# Supplementary Note: Sequence Changes in a Minibinder Against a JAB Domain-Containing Protein

The target is a JAB domain-containing protein from Pseudomonadota; the sequence shown may be one domain of it. Every structure and every outcome below comes from computation, not from an experiment, and whether any of these designs binds in reality is unknown.

Target sequence: MRHVSDWTLDDGSVMLNFSDEVRRVFENNVQLGDSPESGGILLGTVHEPGLLVTVATTPSRLDRQFRYLFERLPFGHRAVAKRLWRASNGTTRYIGEWHTHPQDIPTPSGIDLDEWRKLARMRADKLPLLAVIVGREALHVELAHGNGHRDLLRPY

The binder is an 85-residue helical minibinder.

Starting design: SSKEDEEEFEAIMIFLDLLGEHMGEDLSEKKEKFRELYKKLKKGEITIDDIIKELVDFVLELTGGDEDKYEELLADIYEMYESKQ

Here is the predicted structure of the unmutated complex.
Amino acid sequence: MRHVSDWTLDDGSVMLNFSDEVRRVFENNVQLGDSPESGGILLGTVHEPGLLVTVATTPSRLDRQFRYLFERLPFGHRAVAKRLWRASNGTTRYIGEWHTHPQDIPTPSGIDLDEWRKLARMRADKLPLLAVIVGREALHVELAHGNGHRDLLRPY
Amino acid sequence: SSKEDEEEFEAIMIFLDLLGEHMGEDLSEKKEKFRELYKKLKKGEITIDDIIKELVDFVLELTGGDEDKYEELLADIYEMYESKQ
Repeated sequence: MRHVSDWTLDDGSVMLNFSDEVRRVFENNVQLGDSPESGGILLGTVHEPGLLVTVATTPSRLDRQFRYLFERLPFGHRAVAKRLWRASNGTTRYIGEWHTHPQDIPTPSGIDLDEWRKLARMRADKLPLLAVIVGREALHVELAHGNGHRDLLRPY
Repeated sequence: SSKEDEEEFEAIMIFLDLLGEHMGEDLSEKKEKFRELYKKLKKGEITIDDIIKELVDFVLELTGGDEDKYEELLADIYEMYESKQ
């Protein structure tokens, strides 16, 4: 399950591919034992019905702390959001976010769901947020919508 | 926790460095004031939120209390940070 590159919705309306490099990032950052959680953003290309994920970032501890500082400043979350949407000018674009859970088969927390909904609402392109949780044996892969609707993807 | 406070203060000091670079100004005196606040934090006299409030007040003062300019400045600083990484 964790090694599968191709994912889809039951109706075939979305076809998702994780590149070899992205899968390597997930494999190299699986949360084992008491290791810290990893995570970052997902970049790639969108060619409906396809989502091609080609980059998974691994921000440093300082990068995450700096983003966290901004999220606590009045209107700082807008500064972060503007940067996320504009980072991909003319190459790859922001598709979503990923992080790890120390579970064999990961499930999202209520905090994860709330954060994904917020991020989806902030998307300028109105597309749902691709949200990935990397577990020890499987991935949780979903499209999170700003209205709270969730589309669970399955490997194929 | 004191580790989280230390990391957050480190982020604040980086913000001030980038802000000084953005303005073309030497913010050494201002940074020293923030170091004094951090000493008070370590003594339990204030919280990290108090220090963040001081940062917000300083940035608002620099933009003349104009919220649009404040937001634009925040976006510029975040972009500067990312460009150096």

The site on the target is formed by helical segments and a short loop, Leu73 to Phe75. Its apolar surface includes Leu62, Phe66, Leu69, Phe70, Leu73, Pro74, Phe75, Ala79 and Val80. Around this surface lie many basic residues: Arg61, Arg67, Arg72, Arg78, Lys82, Arg83 and Arg86. The starting binder covers the site with helices 1, 3 and 4. Each candidate below carries its changes on the template, meaning the best design so far.

## 1. I48W, V56S and A75V

This candidate changes two residues of binder helix 3, I48W and V56S, and one of helix 4, A75V. It scores above the starting design and becomes the template. Ala75 touches only the target's Ala79, whereas Val75 also reaches Lys82 and Arg83. Trp48 gains a marginal contact with Arg72, and Ser56 stays against Pro74 as Val56 did. The larger apolar side chain at 75 probably helps by covering more surface, but the three changes are not separated.

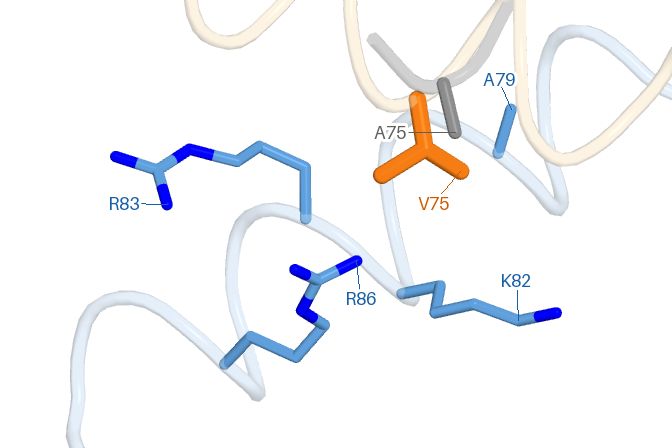
Close-up of A75V, with the old side chain in gray, the new one in orange and target residues Ala79, Lys82, Arg83 and Arg86 in blue. Only one of the repeated predictions is pictured each time, with dashes for its possible hydrogen bonds; only those that persist from model to model count as bonds in the text.

## 2. E7R, E67F and Y78E

Here E7R falls in helix 1, and E67F and Y78E in helix 4. The combination is predicted to impair binding severely, so the template stands. In the template, Glu7 forms a salt bridge with the target's Arg61, Glu67 grazes Phe75, and Tyr78 lies against Phe66, Arg67, Phe70, Val80 and Arg83. The model places none of the three new side chains reliably. A likely factor is the loss of Tyr78's aromatic ring beside two phenylalanines.

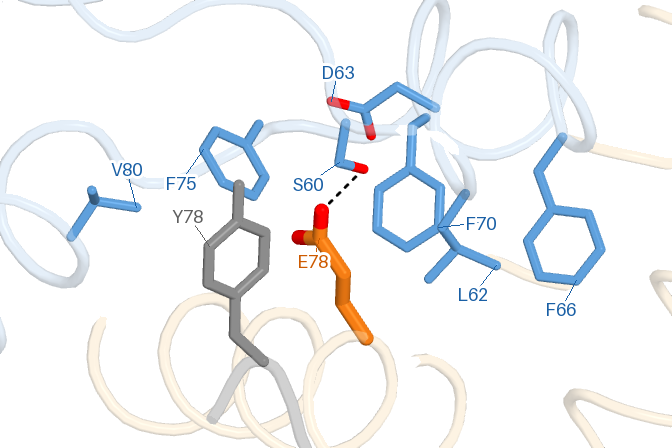
Close-up of Y78E with target residues Ser60, Leu62, Asp63, Phe66, Phe70, Phe75 and Val80.

## 3. E8M and E82K

The changes are E8M in helix 1 and E82K in helix 4. Predicted affinity decreases, and the template is kept. Glu8 pairs with the target's Arg72 and Glu82 with Arg83, both through salt bridges. Met8 rests on Tyr68 and Leu69 instead, while Lys82 still touches Arg83 but now brings a positive charge to a positive residue. Losing two opposite-charge pairs is the probable reason.

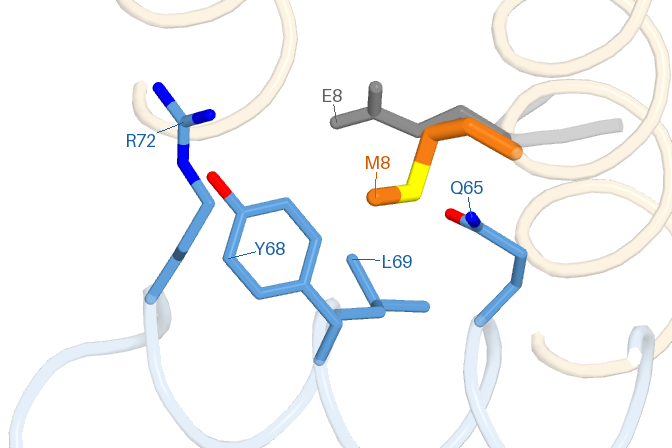
Close-up of E8M with target residues Gln65, Tyr68, Leu69 and Arg72.

## 4. E67F and Y81A

Both changes, E67F and Y81A, are in helix 4. The candidate scores below the template, which remains in place. Phe67 now contacts the target's Phe75 properly, where Glu67 only grazed it. Tyr81, however, hydrogen-bonds to Asp63 and lies on Phe66; Ala81 keeps only the Phe66 contact. Glu10 also gains a salt bridge with Arg61. The lost polar contact at 81 plausibly outweighs these gains.

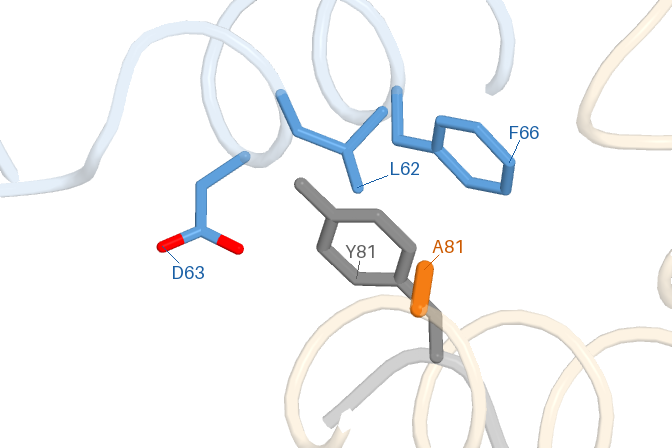
Close-up of Y81A with target residues Leu62, Asp63 and Phe66.

## 5. I14V, I52L and E71S

This candidate combines I14V in helix 1, I52L in helix 3 and E71S in helix 4. Predicted affinity is essentially unchanged, and the template is not replaced. Val14 keeps Phe66 but loses Leu62; Leu52 keeps Arg72 but loses Leu73. Glu71 has salt bridges with the target's Arg78 and Lys82, and Ser71 hardly meets Arg78. Elsewhere, Glu79 gains a salt bridge with Arg86, which may offset part of that charge loss.

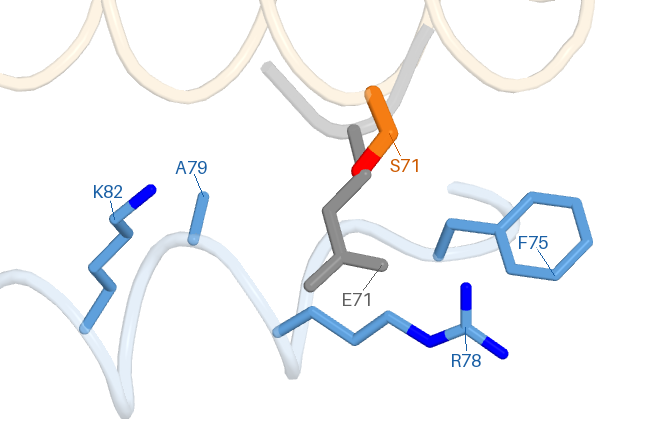
Close-up of E71S with target residues Phe75, Arg78, Ala79 and Lys82.

## 6. I14L and Y81I

I14L in helix 1 is paired with Y81I in helix 4. The pair is predicted to impair binding, and the template carries on unchanged. Leu14 retains Phe66 but not Leu62. Ile81 sits on Phe66 and Phe70, yet the hydrogen bonds from Tyr81 to Asp63 are gone. An aliphatic side chain cannot replace them, which probably contributes to the decline.

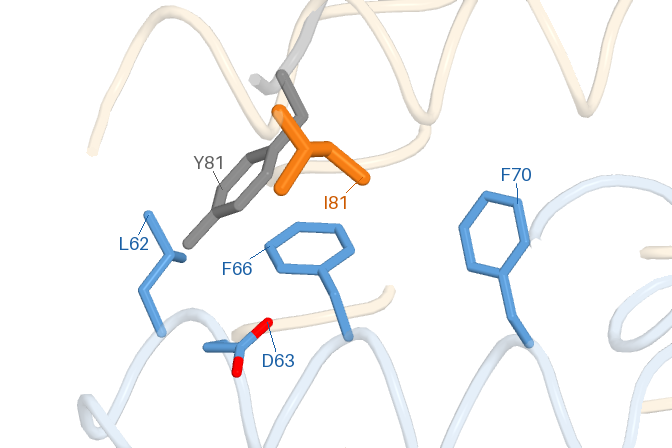
Close-up of Y81I with target residues Leu62, Asp63, Phe66 and Phe70.

## 7. E7I and A11L

Both changes, E7I and A11L, lie in helix 1. Predicted affinity increases, and this candidate becomes the template. Ile7 gives up the salt bridge with the target's Arg61 and makes only marginal contact with Leu62 and Gln65. Leu11 holds Gln65 and Phe66, as Ala11 did, and adds Leu62. The extra apolar surface at 11 is a reasonable explanation, although the two changes were made together.

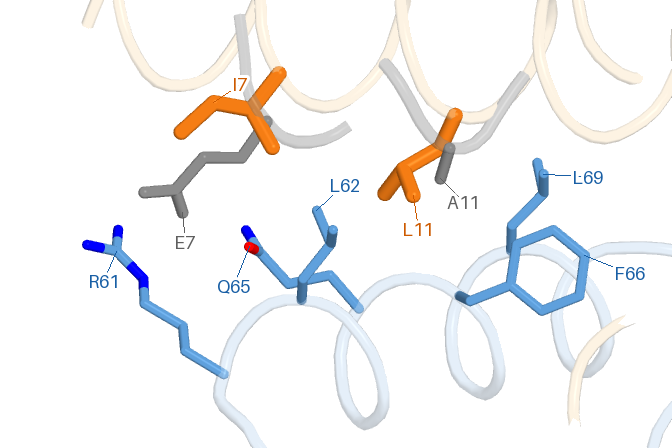
Close-up of E7I and A11L with target residues Arg61, Leu62, Gln65, Phe66 and Leu69.

## 8. L55F and Y81G

The changes are L55F in helix 3 and Y81G in helix 4. The candidate scores far below the template, which is retained. Leu55 contacts the target's Leu73, and Tyr81 hydrogen-bonds to Asp63 while covering Phe66. Neither replacement is placed with confidence. Glycine has no side chain to restore what Tyr81 provided, a likely part of the loss; the share due to Phe55 is unknown.

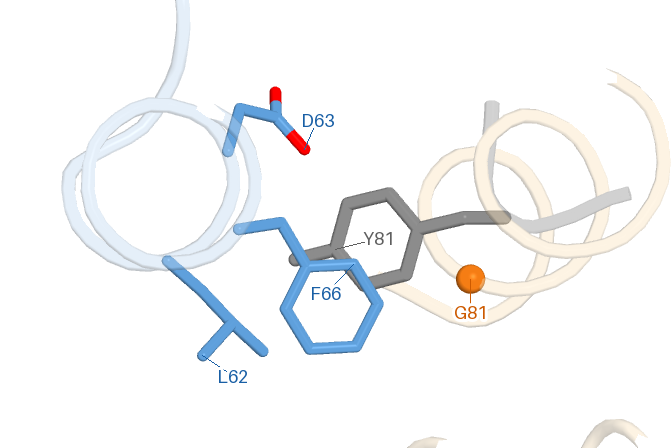
Close-up of Y81G with target residues Leu62, Asp63 and Phe66.

## 9. E79Y and Y81M

Two helix 4 residues change, E79Y and Y81M. Predicted affinity is lower than the template's, so the template stays. Tyr79 remains against the target's Arg83, as Glu79 was, but without its negative charge. Met81 touches Leu62 and Phe66 and no longer hydrogen-bonds to Asp63. The missing polar contact at 81 is again a plausible cause, since methionine adds apolar contact without replacing it.

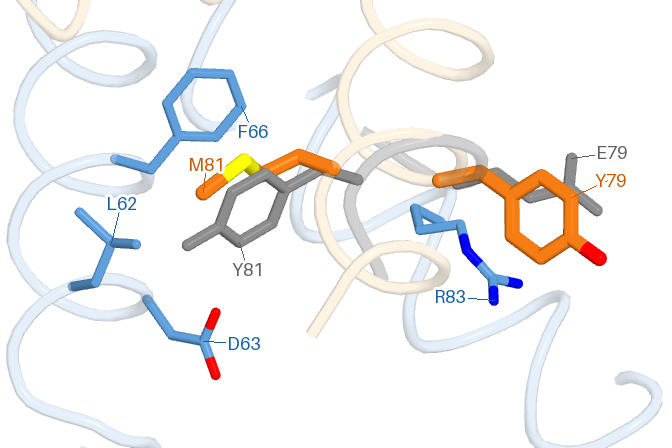
Close-up of E79Y and Y81M with target residues Leu62, Asp63, Phe66 and Arg83.

## 10. V75E, E79Y and E82D

V75E, E79Y and E82D all fall in helix 4. Together they are predicted to impair binding strongly, and the template is unchanged. Glu75 gains a salt bridge with the target's Arg86 but leaves Ala79. At the same time, neighboring Glu72 loses its salt bridges with Lys82 and Arg86, and the shorter Asp82 merely grazes Arg83, which Glu82 had paired with. The new charge seems to displace existing pairing rather than add to it.

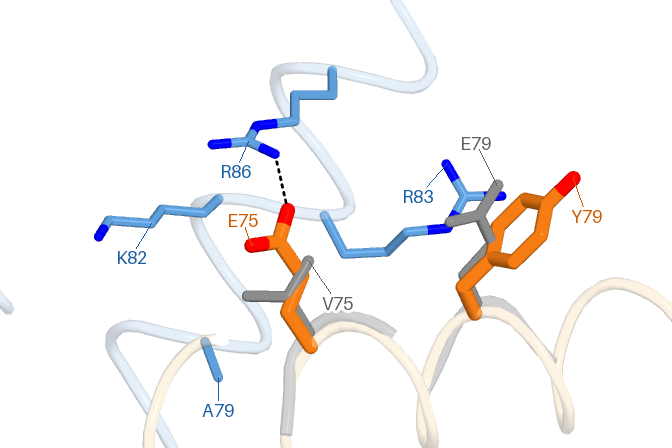
Close-up of V75E and E79Y with target residues Ala79, Lys82, Arg83 and Arg86.

## 11. L18W, V75M and E82D

L18W lies in helix 1, V75M and E82D in helix 4. The candidate scores far below the template, which is kept. Leu18 only brushes the target's Phe66, Val75 covers Ala79, Lys82 and Arg83, and Glu82 pairs with Arg83. None of the new side chains has a dependable position, so the contacts cannot say which change does the damage.

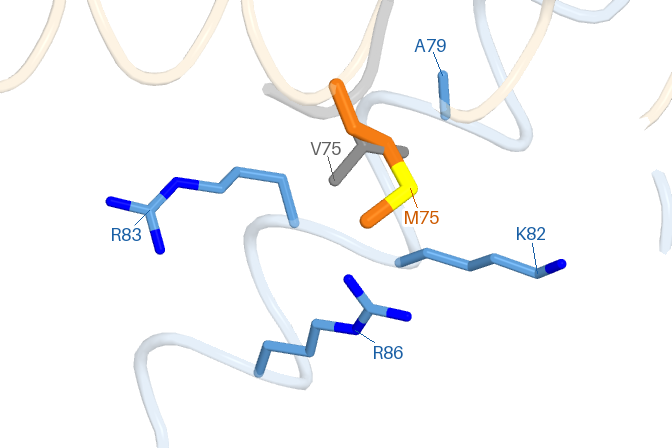
Close-up of V75M with target residues Ala79, Lys82, Arg83 and Arg86.

## 12. E72R, Y78Q and E79D

All three changes, E72R, Y78Q and E79D, are in helix 4. Predicted affinity decreases, and the template holds. Arg72 of the binder loses the salt bridges that Glu72 made with the target's Lys82 and Arg86. Gln78 keeps Phe70, Val80 and Arg83 but drops Phe66 and Arg67. Asp79 does gain salt bridges with Arg83 and Arg86. A positive charge at 72, facing a basic surface, is one probable cost.

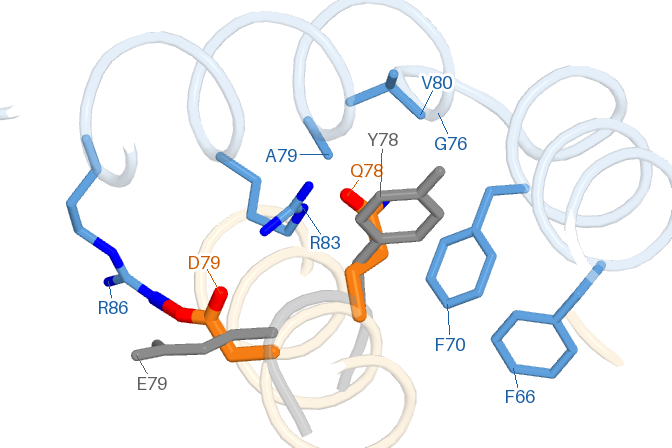
Close-up of Y78Q and E79D with target residues Phe66, Phe70, Gly76, Ala79, Val80, Arg83 and Arg86.

## 13. E4W, L11D and E82H

E4W and L11D are in helix 1, E82H in helix 4. This set is predicted to impair binding by a wide margin, leaving the template as it was. Glu4 grazes the target's Arg61, Leu11 lies on Leu62, Gln65 and Phe66, and Glu82 pairs with Arg83. The new side chains are not confidently placed. A charged aspartate where leucine met apolar residues is a likely contributor.

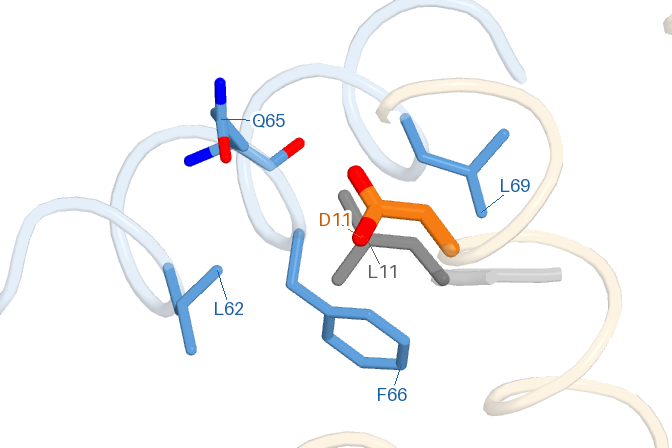
Close-up of L11D with target residues Leu62, Gln65, Phe66 and Leu69.

## 14. I77L and Y78W

The neighboring helix 4 changes are I77L and Y78W. The candidate scores far below the template, which stays. Leu77 keeps the contact with the target's Phe70. Trp78 retains Phe66, Arg67, Phe70 and Arg83 and loses only Val80, while Leu18 and Glu67 gain contacts elsewhere. These modest differences do not explain so large a drop.

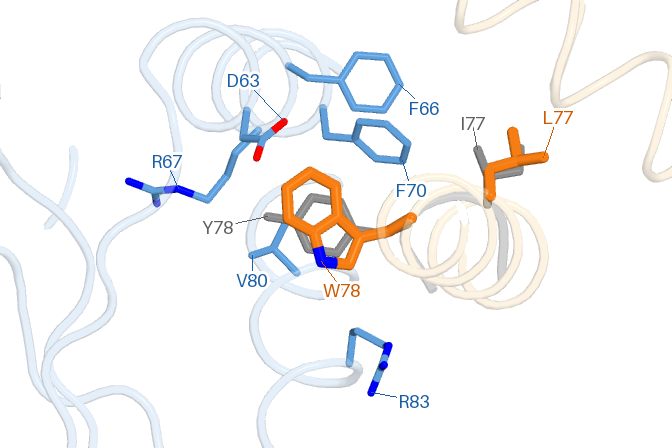
Close-up of I77L and Y78W with target residues Asp63, Phe66, Arg67, Phe70, Val80 and Arg83.

## 15. I7Q and V75E

I7Q in helix 1 joins V75E in helix 4. Predicted affinity is lower, and the template is not replaced. Gln7 has no lasting contact with the target, though Ile7 had little. Glu75 pairs with Arg86 and stays near Ala79 and Lys82, but Glu72 loses its salt bridges with Lys82 and Arg86, and Tyr70 its hydrogen bond to the backbone of Pro74. The single gained pair probably does not repay these losses.

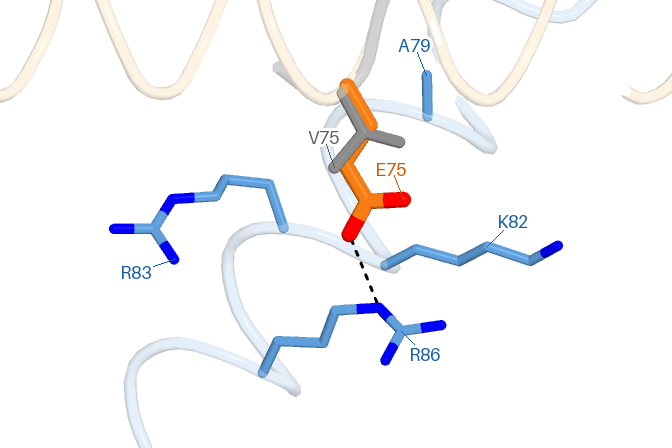
Close-up of V75E with target residues Ala79, Lys82, Arg83 and Arg86.

## Overall best design

The best design is the candidate with E7I and A11L, which also carries I48W, V56S and A75V. Its predicted affinity is far higher than that of the starting design, and its modelled interface is confident.

Final design: SSKEDEIEFELIMIFLDLLGEHMGEDLSEKKEKFRELYKKLKKGEITWDDIIKELSDFVLELTGGDEDKYEELLVDIYEMYESKQ

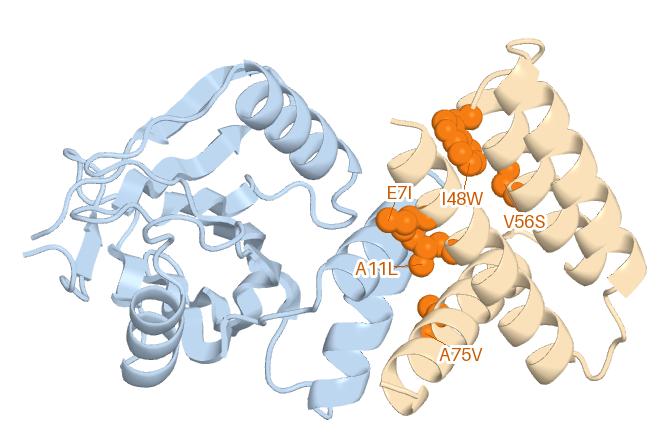
The whole final complex, with the target in pale blue, the binder in pale orange and the side chains that differ from the start as orange spheres.

## What this target wants from a binder

The predictions favor an apolar core ringed by negative charge. In helix 1, Leu11 suits the patch around Leu62 and Phe66, and Phe15 covers Phe66, Phe70 and Leu73. In helix 4, Val75 fits beside Ala79; glutamate there came with lower predictions twice and methionine once, always alongside other changes.

Tyr81 should stay. Alanine, isoleucine, glycine and methionine all lose its hydrogen bond to Asp63, and every candidate carrying one scores lower, though none tests the position alone. Tyr78 also looks hard to replace: glutamate, glutamine and even tryptophan accompany losses, so an aromatic ring by itself does not appear to be enough.

Acidic side chains suit the basic rim, with Glu8 facing Arg72, Glu72 facing Lys82 and Arg86, and Glu82 facing Arg83. Lysine, aspartate and histidine at 82 all appear in weaker candidates, again in company. Not every salt bridge seems essential, however: E71S is part of a candidate that holds level, and E7I is part of one that improves. The predictions advise against positive charge facing the arginines, against acidic residues within the apolar core, and against trading an established salt bridge for a new one next to it.